# Replacements in a nanobody directed at ribonuclease VapC

A tryptophan projecting from a helix marked the site on ribonuclease VapC, with acidic residues on the neighbouring strand and loops. All structures and effects on binding described here were computed rather than measured.

Target sequence: MAEPVRGLLDTSVVIDHDVIDPAALPDESAISAVTLAELAAGPHATEDTEERARRQHRLEWAVGTWDPLPFDAQAARMYGLVFAMVKASGRQARSRLADLLIAATAAANGLPLYTRNPEDFAGLERVVDVKAV

Starting nanobody: QVQLQESGGGLVQAGGSLRLSCAASGSNFENYNFGWYRQAPGKEREFVAAILTSGSTYYRDSVKGRFTISRDNAKNTVYLQMNSLKPEDTAVYYCAAPPSKERLTRQYWGQGTQVTVSS

Structure prediction before any mutation:
Amino acid sequence: MAEPVRGLLDTSVVIDHDVIDPAALPDESAISAVTLAELAAGPHATEDTEERARRQHRLEWAVGTWDPLPFDAQAARMYGLVFAMVKASGRQARSRLADLLIAATAAANGLPLYTRNPEDFAGLERVVDVKAV
Amino acid sequence: QVQLQESGGGLVQAGGSLRLSCAASGSNFENYNFGWYRQAPGKEREFVAAILTSGSTYYRDSVKGRFTISRDNAKNTVYLQMNSLKPEDTAVYYCAAPPSKERLTRQYWGQGTQVTVSS
């Protein structure tokens, strides 16, 4: 019997959950507390009433689905390696802090990172297994 | 852990209606969010509708206004009322229980029920 595929979903995957084939996602999934923070900010970052409602739904769904992985001391130490890899690859100016914290969380938990935007994690291949969906 | 069994699919003419049922067995039905997904031949499985523990409902844009998801906690059953059916709605419909709130979360699926909408 095959072992379940496990992975951490970045914010882009959670946002696009209704357009991604569930068969492309891991059997068991997690999200980062950083992803939850981004989702919680979402309803406040739009003036469009219909988009605000959609973002509130997404947040409520995520809150009801996951107990998010914390950004703890182990993830913080892993961020040091993530930072070094970004610097070595010359991508410091292009990298978003939230993405790097999510990657560090994935690395600290030994989980592949699932994303709609694998280019956002270019250069991190030695510390985290990035899966495009 | 939950086991899901769909029923209520069948053949219907365009413009018609069907009501799908999803019987859930296992513990804590009221603590799960539920969803319906569908998969047409040769296409990826896609989200249709969800109902949260709060009672909030959410729909794919193409079915909004035509489909209604509901739940009956006393019967441990989730329903999908499908009105104004179109040939494009032809698919196998799957009930899903999104995971219980855990660090690593697994989605549970039923076996599916076929819906065929003829012109």

Numbering runs sequentially along each chain, and residues belong to the nanobody unless labelled as the target's. Initially, CDR2 met the helix carrying target W61, CDR3 ran along target V63–L69 and E28–S29, and the framework covered target D18, D21 and P22. Each candidate was compared with the parent sequence, the best design at that point.

## Y58F

The Y58F candidate was expected to show far stronger binding than the parent sequence and replaced it. In CDR2, tyrosine had rested against target H57, whereas phenylalanine also reached target E60 and W61. Losing the hydroxyl probably let the ring settle against the helix. Hydrogen bonds formed from T57 to target H57 and from S100 and K101 to target G64, although L52 and S54 lost their interactions with target E60.

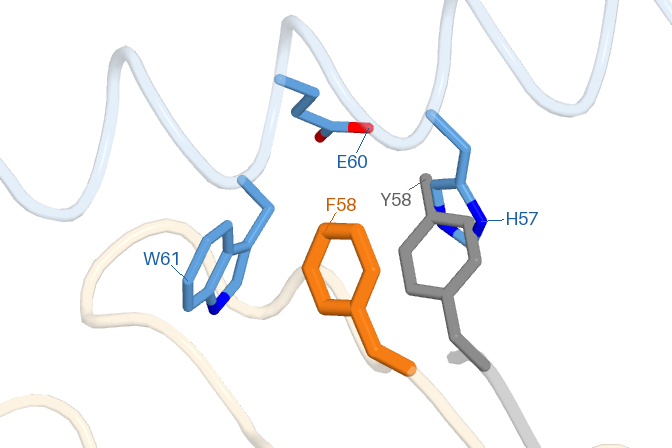
Y58F beside target H57, E60 and W61, with the old side chain gray, the new one orange and target residues blue. Dashes in these pictures mark polar contacts in a single prediction; only those that persist from model to model count as bonds in the text.

## L104I

According to the prediction, L104I bound worse than the parent sequence, and it was dropped. Either side chain at this CDR3 position lay against target R6 and E28, but backbone hydrogen bonds from T57 to target H57 and from K101 to target G64 disappeared. Branching nearer the backbone may have shifted the loop in this sequence context.

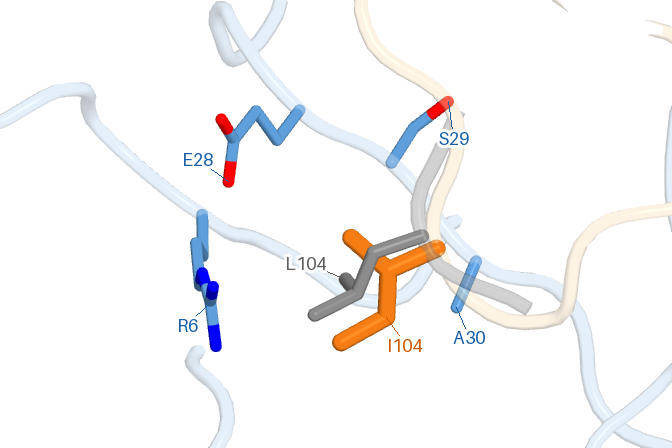
L104I with target R6, E28, S29 and A30.

## K101R

The K101R candidate engaged the modelled target less strongly than the parent sequence did and was set aside. Arginine preserved this CDR3 residue's backbone hydrogen bonds with target G64 and T65 and added a bond to the backbone of target V63. These contacts did not explain the decline.

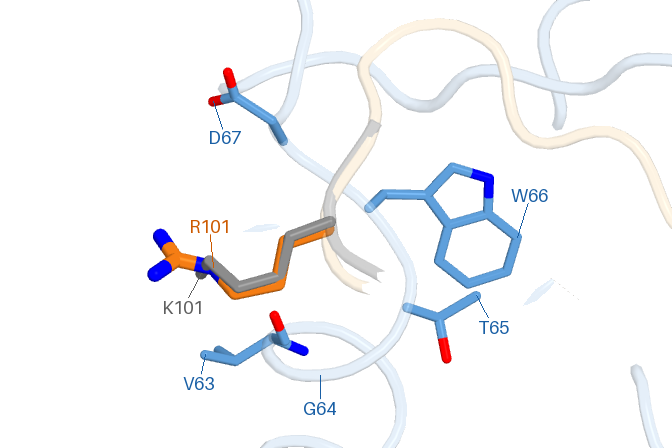
K101R alongside target V63 through D67.

## P99N/K101E/R103H/L104D

With P99N/K101E/R103H/L104D in CDR3, predicted affinity fell sharply, and the parent sequence stood. No reliable binding arrangement emerged. Previously, R103 had formed a salt bridge with target D67, and L104 had adjoined target E28. A more negative loop may have been repelled by this acidic surface, but no single replacement could be blamed.

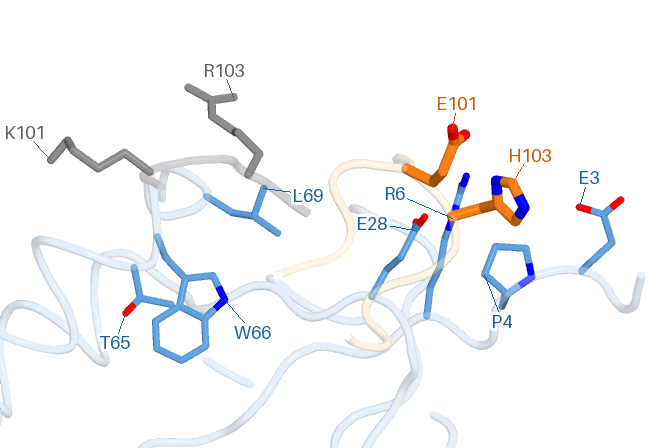
R103H and K101E, overlaid on the earlier pose, with target residues including R6, E28, T65, W66 and L69.

## E102V/R103K/L104I/Q107I

The E102V/R103K/L104I/Q107I combination amounted to a predicted upgrade in binding and became the parent sequence. Within CDR3, V102 kept the backbone pairing with target D67 while shedding a negative charge. K103 retained the salt bridge to target D67 and added a hydrogen bond to the backbone of target P68. I104 still met target R6 and E28, and I107, like glutamine, only grazed target D27. Since L104I alone had been unfavorable, its companions presumably offset or altered its effect.

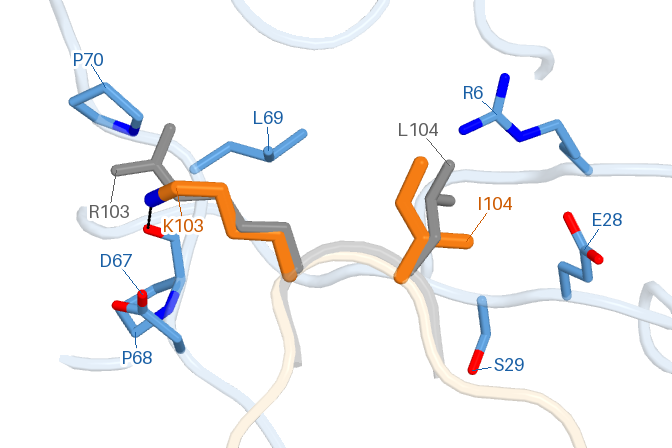
R103K and L104I with target R6, E28, S29 and D67 through P70.

## S56N

The S56N candidate was expected to show weaker binding than the parent sequence and was discarded. The CDR2 serine had nestled against target E60 and hydrogen-bonded to it, whereas asparagine made only marginal contact. The longer amide probably could not reproduce the hydroxyl's geometry.

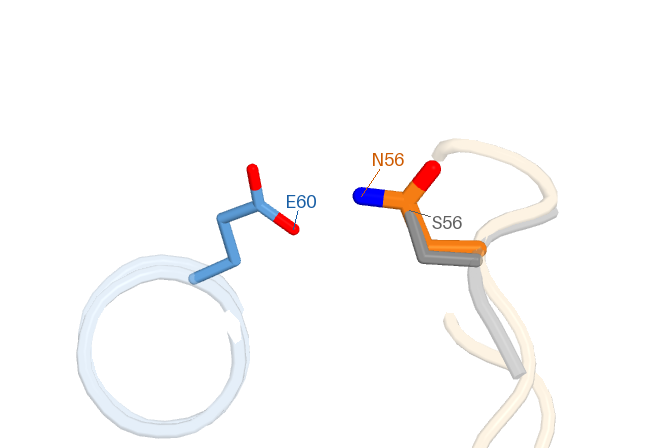
S56N next to target E60.

## S56G/K103G

According to the prediction, S56G/K103G bound far worse than the parent sequence, which was retained. The candidate could not be placed on the target with confidence. The glycines removed the hydroxyl that had bonded to target E60 and the charge that had paired with target D67, and may also have loosened CDR2 and CDR3.

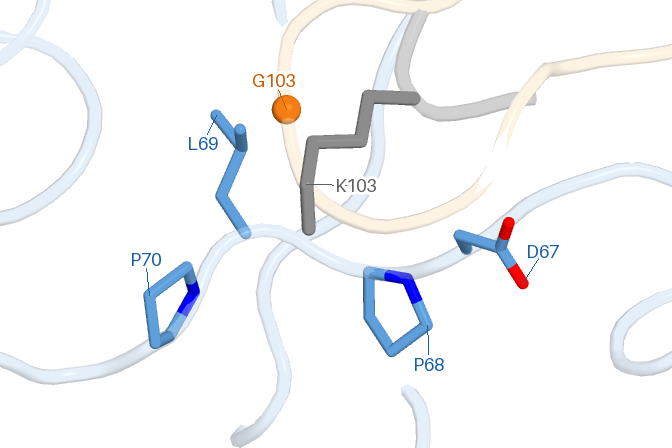
K103G with target D67, P68, L69 and P70.

## P99E/K101R

The P99E/K101R candidate engaged the modelled target more strongly than the parent sequence did and was carried forward. E99, like proline, merely brushed target T65, while R101 kept lysine's contact with target G64 and backbone bond with target T65. T105 regained a hydrogen bond to the backbone of target T65. K101R alone had been unfavorable earlier, so the gain may have depended on P99E or on the altered CDR3 around it.

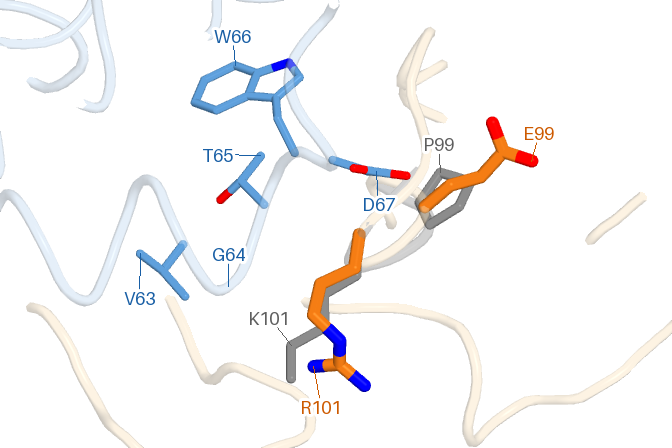
K101R and P99E beside target V63 through D67.

## S100I

With S100I, predicted affinity held about steady, and the parent sequence was kept. Isoleucine gave up serine's hydrogen bond to the backbone of target G64 and only skimmed target G64 and T65. Neighbouring R101 also lost its hold on those residues. This stretch of CDR3 apparently tolerated such losses, for reasons the contacts did not reveal.

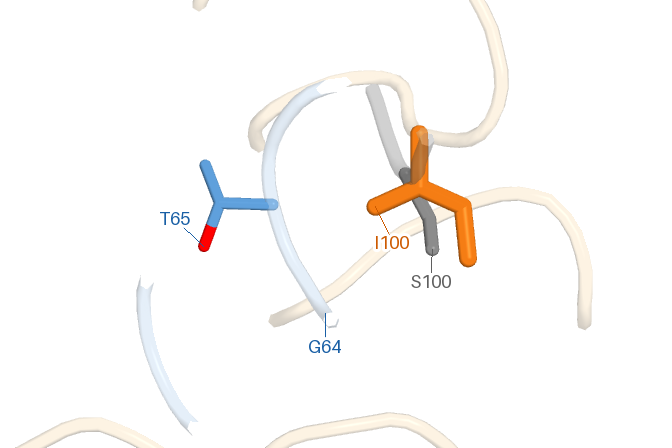
S100I near target G64 and T65.

## F58Y/K103S/I104L/T105L

The F58Y/K103S/I104L/T105L combination represented a large predicted downgrade in binding and was rejected. Y58 hydrogen-bonded to the backbone of target W61 but no longer lay against target E60, which also lost its bond from S56. S103 bonded to the backbone of target D67 without the salt bridge or the packing against target L69. L104 reached target R6 as well as E28, and L105 exchanged a hydrogen bond to target T65 for packing against target T65 and W66. The earlier Y58F result suggested that restoring tyrosine contributed to the loss.

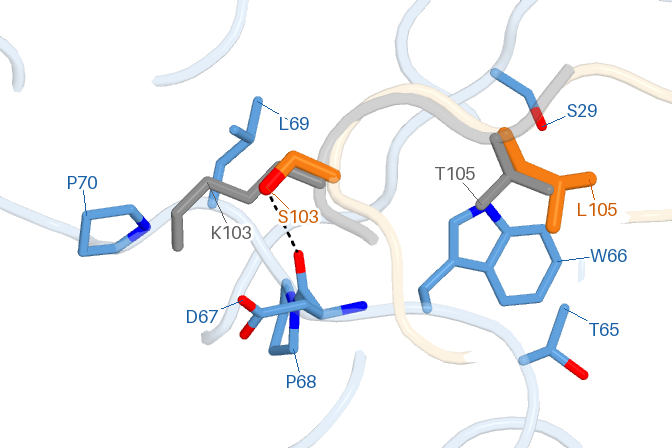
K103S and T105L with target S29 and T65 through P70.

## K103S

On its own, K103S was expected to give weaker binding than the parent sequence and was not adopted. Lysine had supplied a salt bridge to target D67, a hydrogen bond to the backbone of target P68 and packing against target L69. Serine made only glancing contacts, suggesting that this position needed length, positive charge or both.

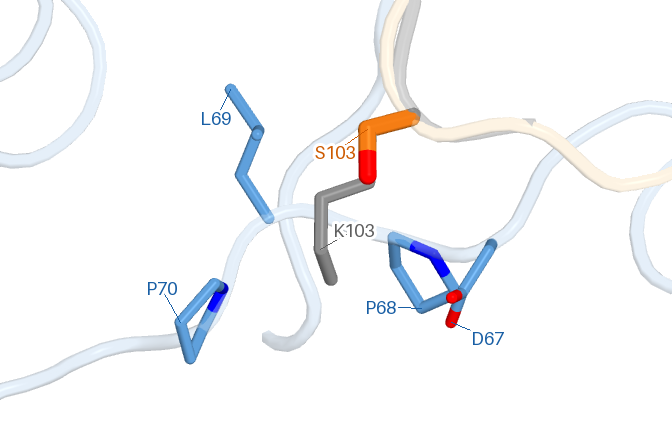
K103S beside target D67, P68, L69 and P70.

## I107L

According to the prediction, I107L bound worse than the parent sequence, so isoleucine stayed. Both residues paired through the CDR3 backbone with target D27, and R106 gained contact with target P4 in the candidate. Nothing in these contacts accounted for the result.

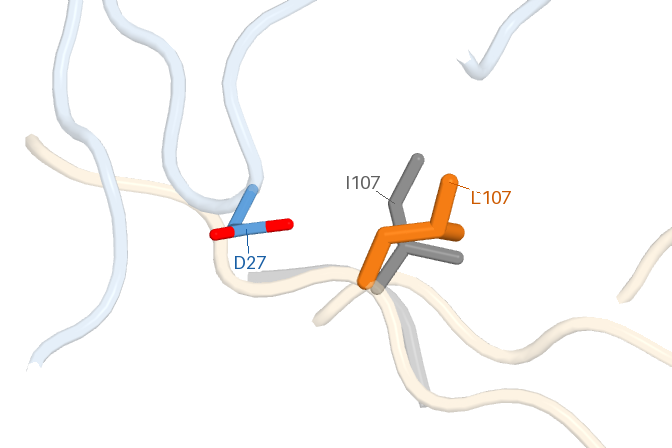
I107L next to target D27.

## E99L/S100A/V102G/K103G

The E99L/S100A/V102G/K103G candidate engaged the modelled target far less strongly than the parent sequence did and was discarded. L99 and G102 made no stable contact, ending the backbone pairing of position 102 with target D67. A100 lost the hydrogen bond to target G64, and G103 lost the salt bridge to target D67. Adjacent glycines probably made CDR3 too flexible, although the individual effects were not separated.

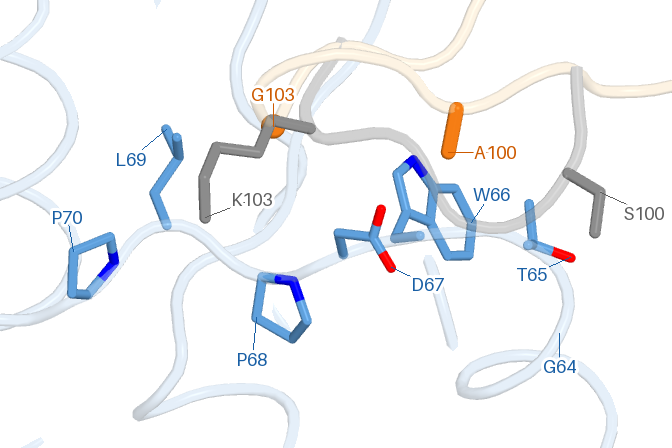
K103G and S100A along target G64 through P70.

## P98L

With P98L, predicted affinity rose, and the candidate became the parent sequence. Neither residue at this CDR3 position touched the target consistently. Further along, R106 gained packing against target P4 and I107 against target D27, while T105 lost its bond to target T65. The benefit was probably indirect, perhaps through release of proline's backbone constraint.

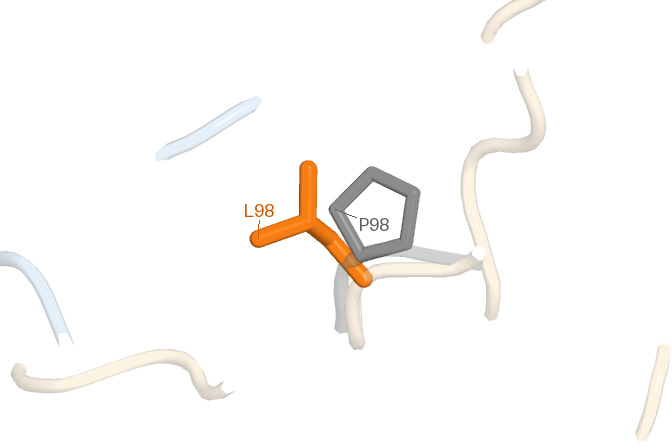
P98L, with no target residue close enough to be drawn.

## L52W/F58L

The L52W/F58L pair was a predicted downgrade in binding and was not kept. In CDR2, W52 maintained leucine's contact with target W61, reached target G64, and hydrogen-bonded to target T65 and the backbone of target W61. L58, however, only grazed target H17 and W61, and A50 lost contact with target W61. The tryptophan's additions apparently did not compensate for losing the ring that had covered target H57, E60 and W61.

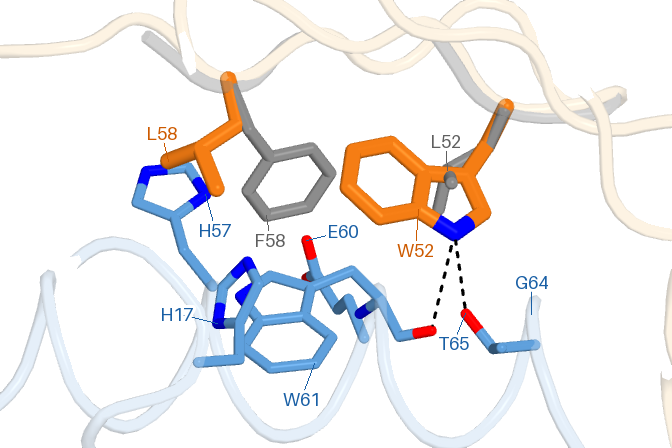
L52W and F58L with target H17, H57, E60, W61, G64 and T65.

## Y58F/P98L/P99E/K101R/E102V/R103K/L104I/Q107I

The best design, reached with P98L, carried these replacements. Its interface was modelled with confidence, and its predicted binding far exceeded that of the starting nanobody.

Final sequence: QVQLQESGGGLVQAGGSLRLSCAASGSNFENYNFGWYRQAPGKEREFVAAILTSGSTFYRDSVKGRFTISRDNAKNTVYLQMNSLKPEDTAVYYCAALESRVKITRIYWGQGTQVTVSS

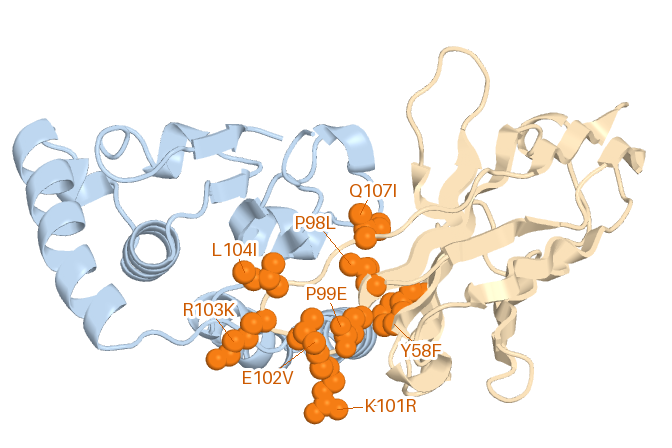
The whole final complex, with the target pale blue, the nanobody pale orange and side chains that differ from the start as orange spheres.

Against the target helix, the predictions favored phenylalanine at binder position 58, spanning target H57, E60 and W61, and a small hydroxyl at 56 for target E60. In CDR3, they favored a long, positive side chain at 103 against target D67 and L69, although its salt bridge was absent from the final model. Backbone hydrogen bonds from R101, V102, T105 and I107 secured the loop. The salt bridge from R106 to target E28 and the packing of Y37, R45 and W109 around target P22 were present at both start and finish but went untested.

The predictions disfavored tyrosine at 58, asparagine at 56, serine at 103 and leucine at 107, along with combinations that introduced glycines, removed the ring at 58 or made CDR3 markedly more acidic. Preferences at 101 and 104 remained uncertain, since replacements that were unfavorable alone appeared in favorable combinations.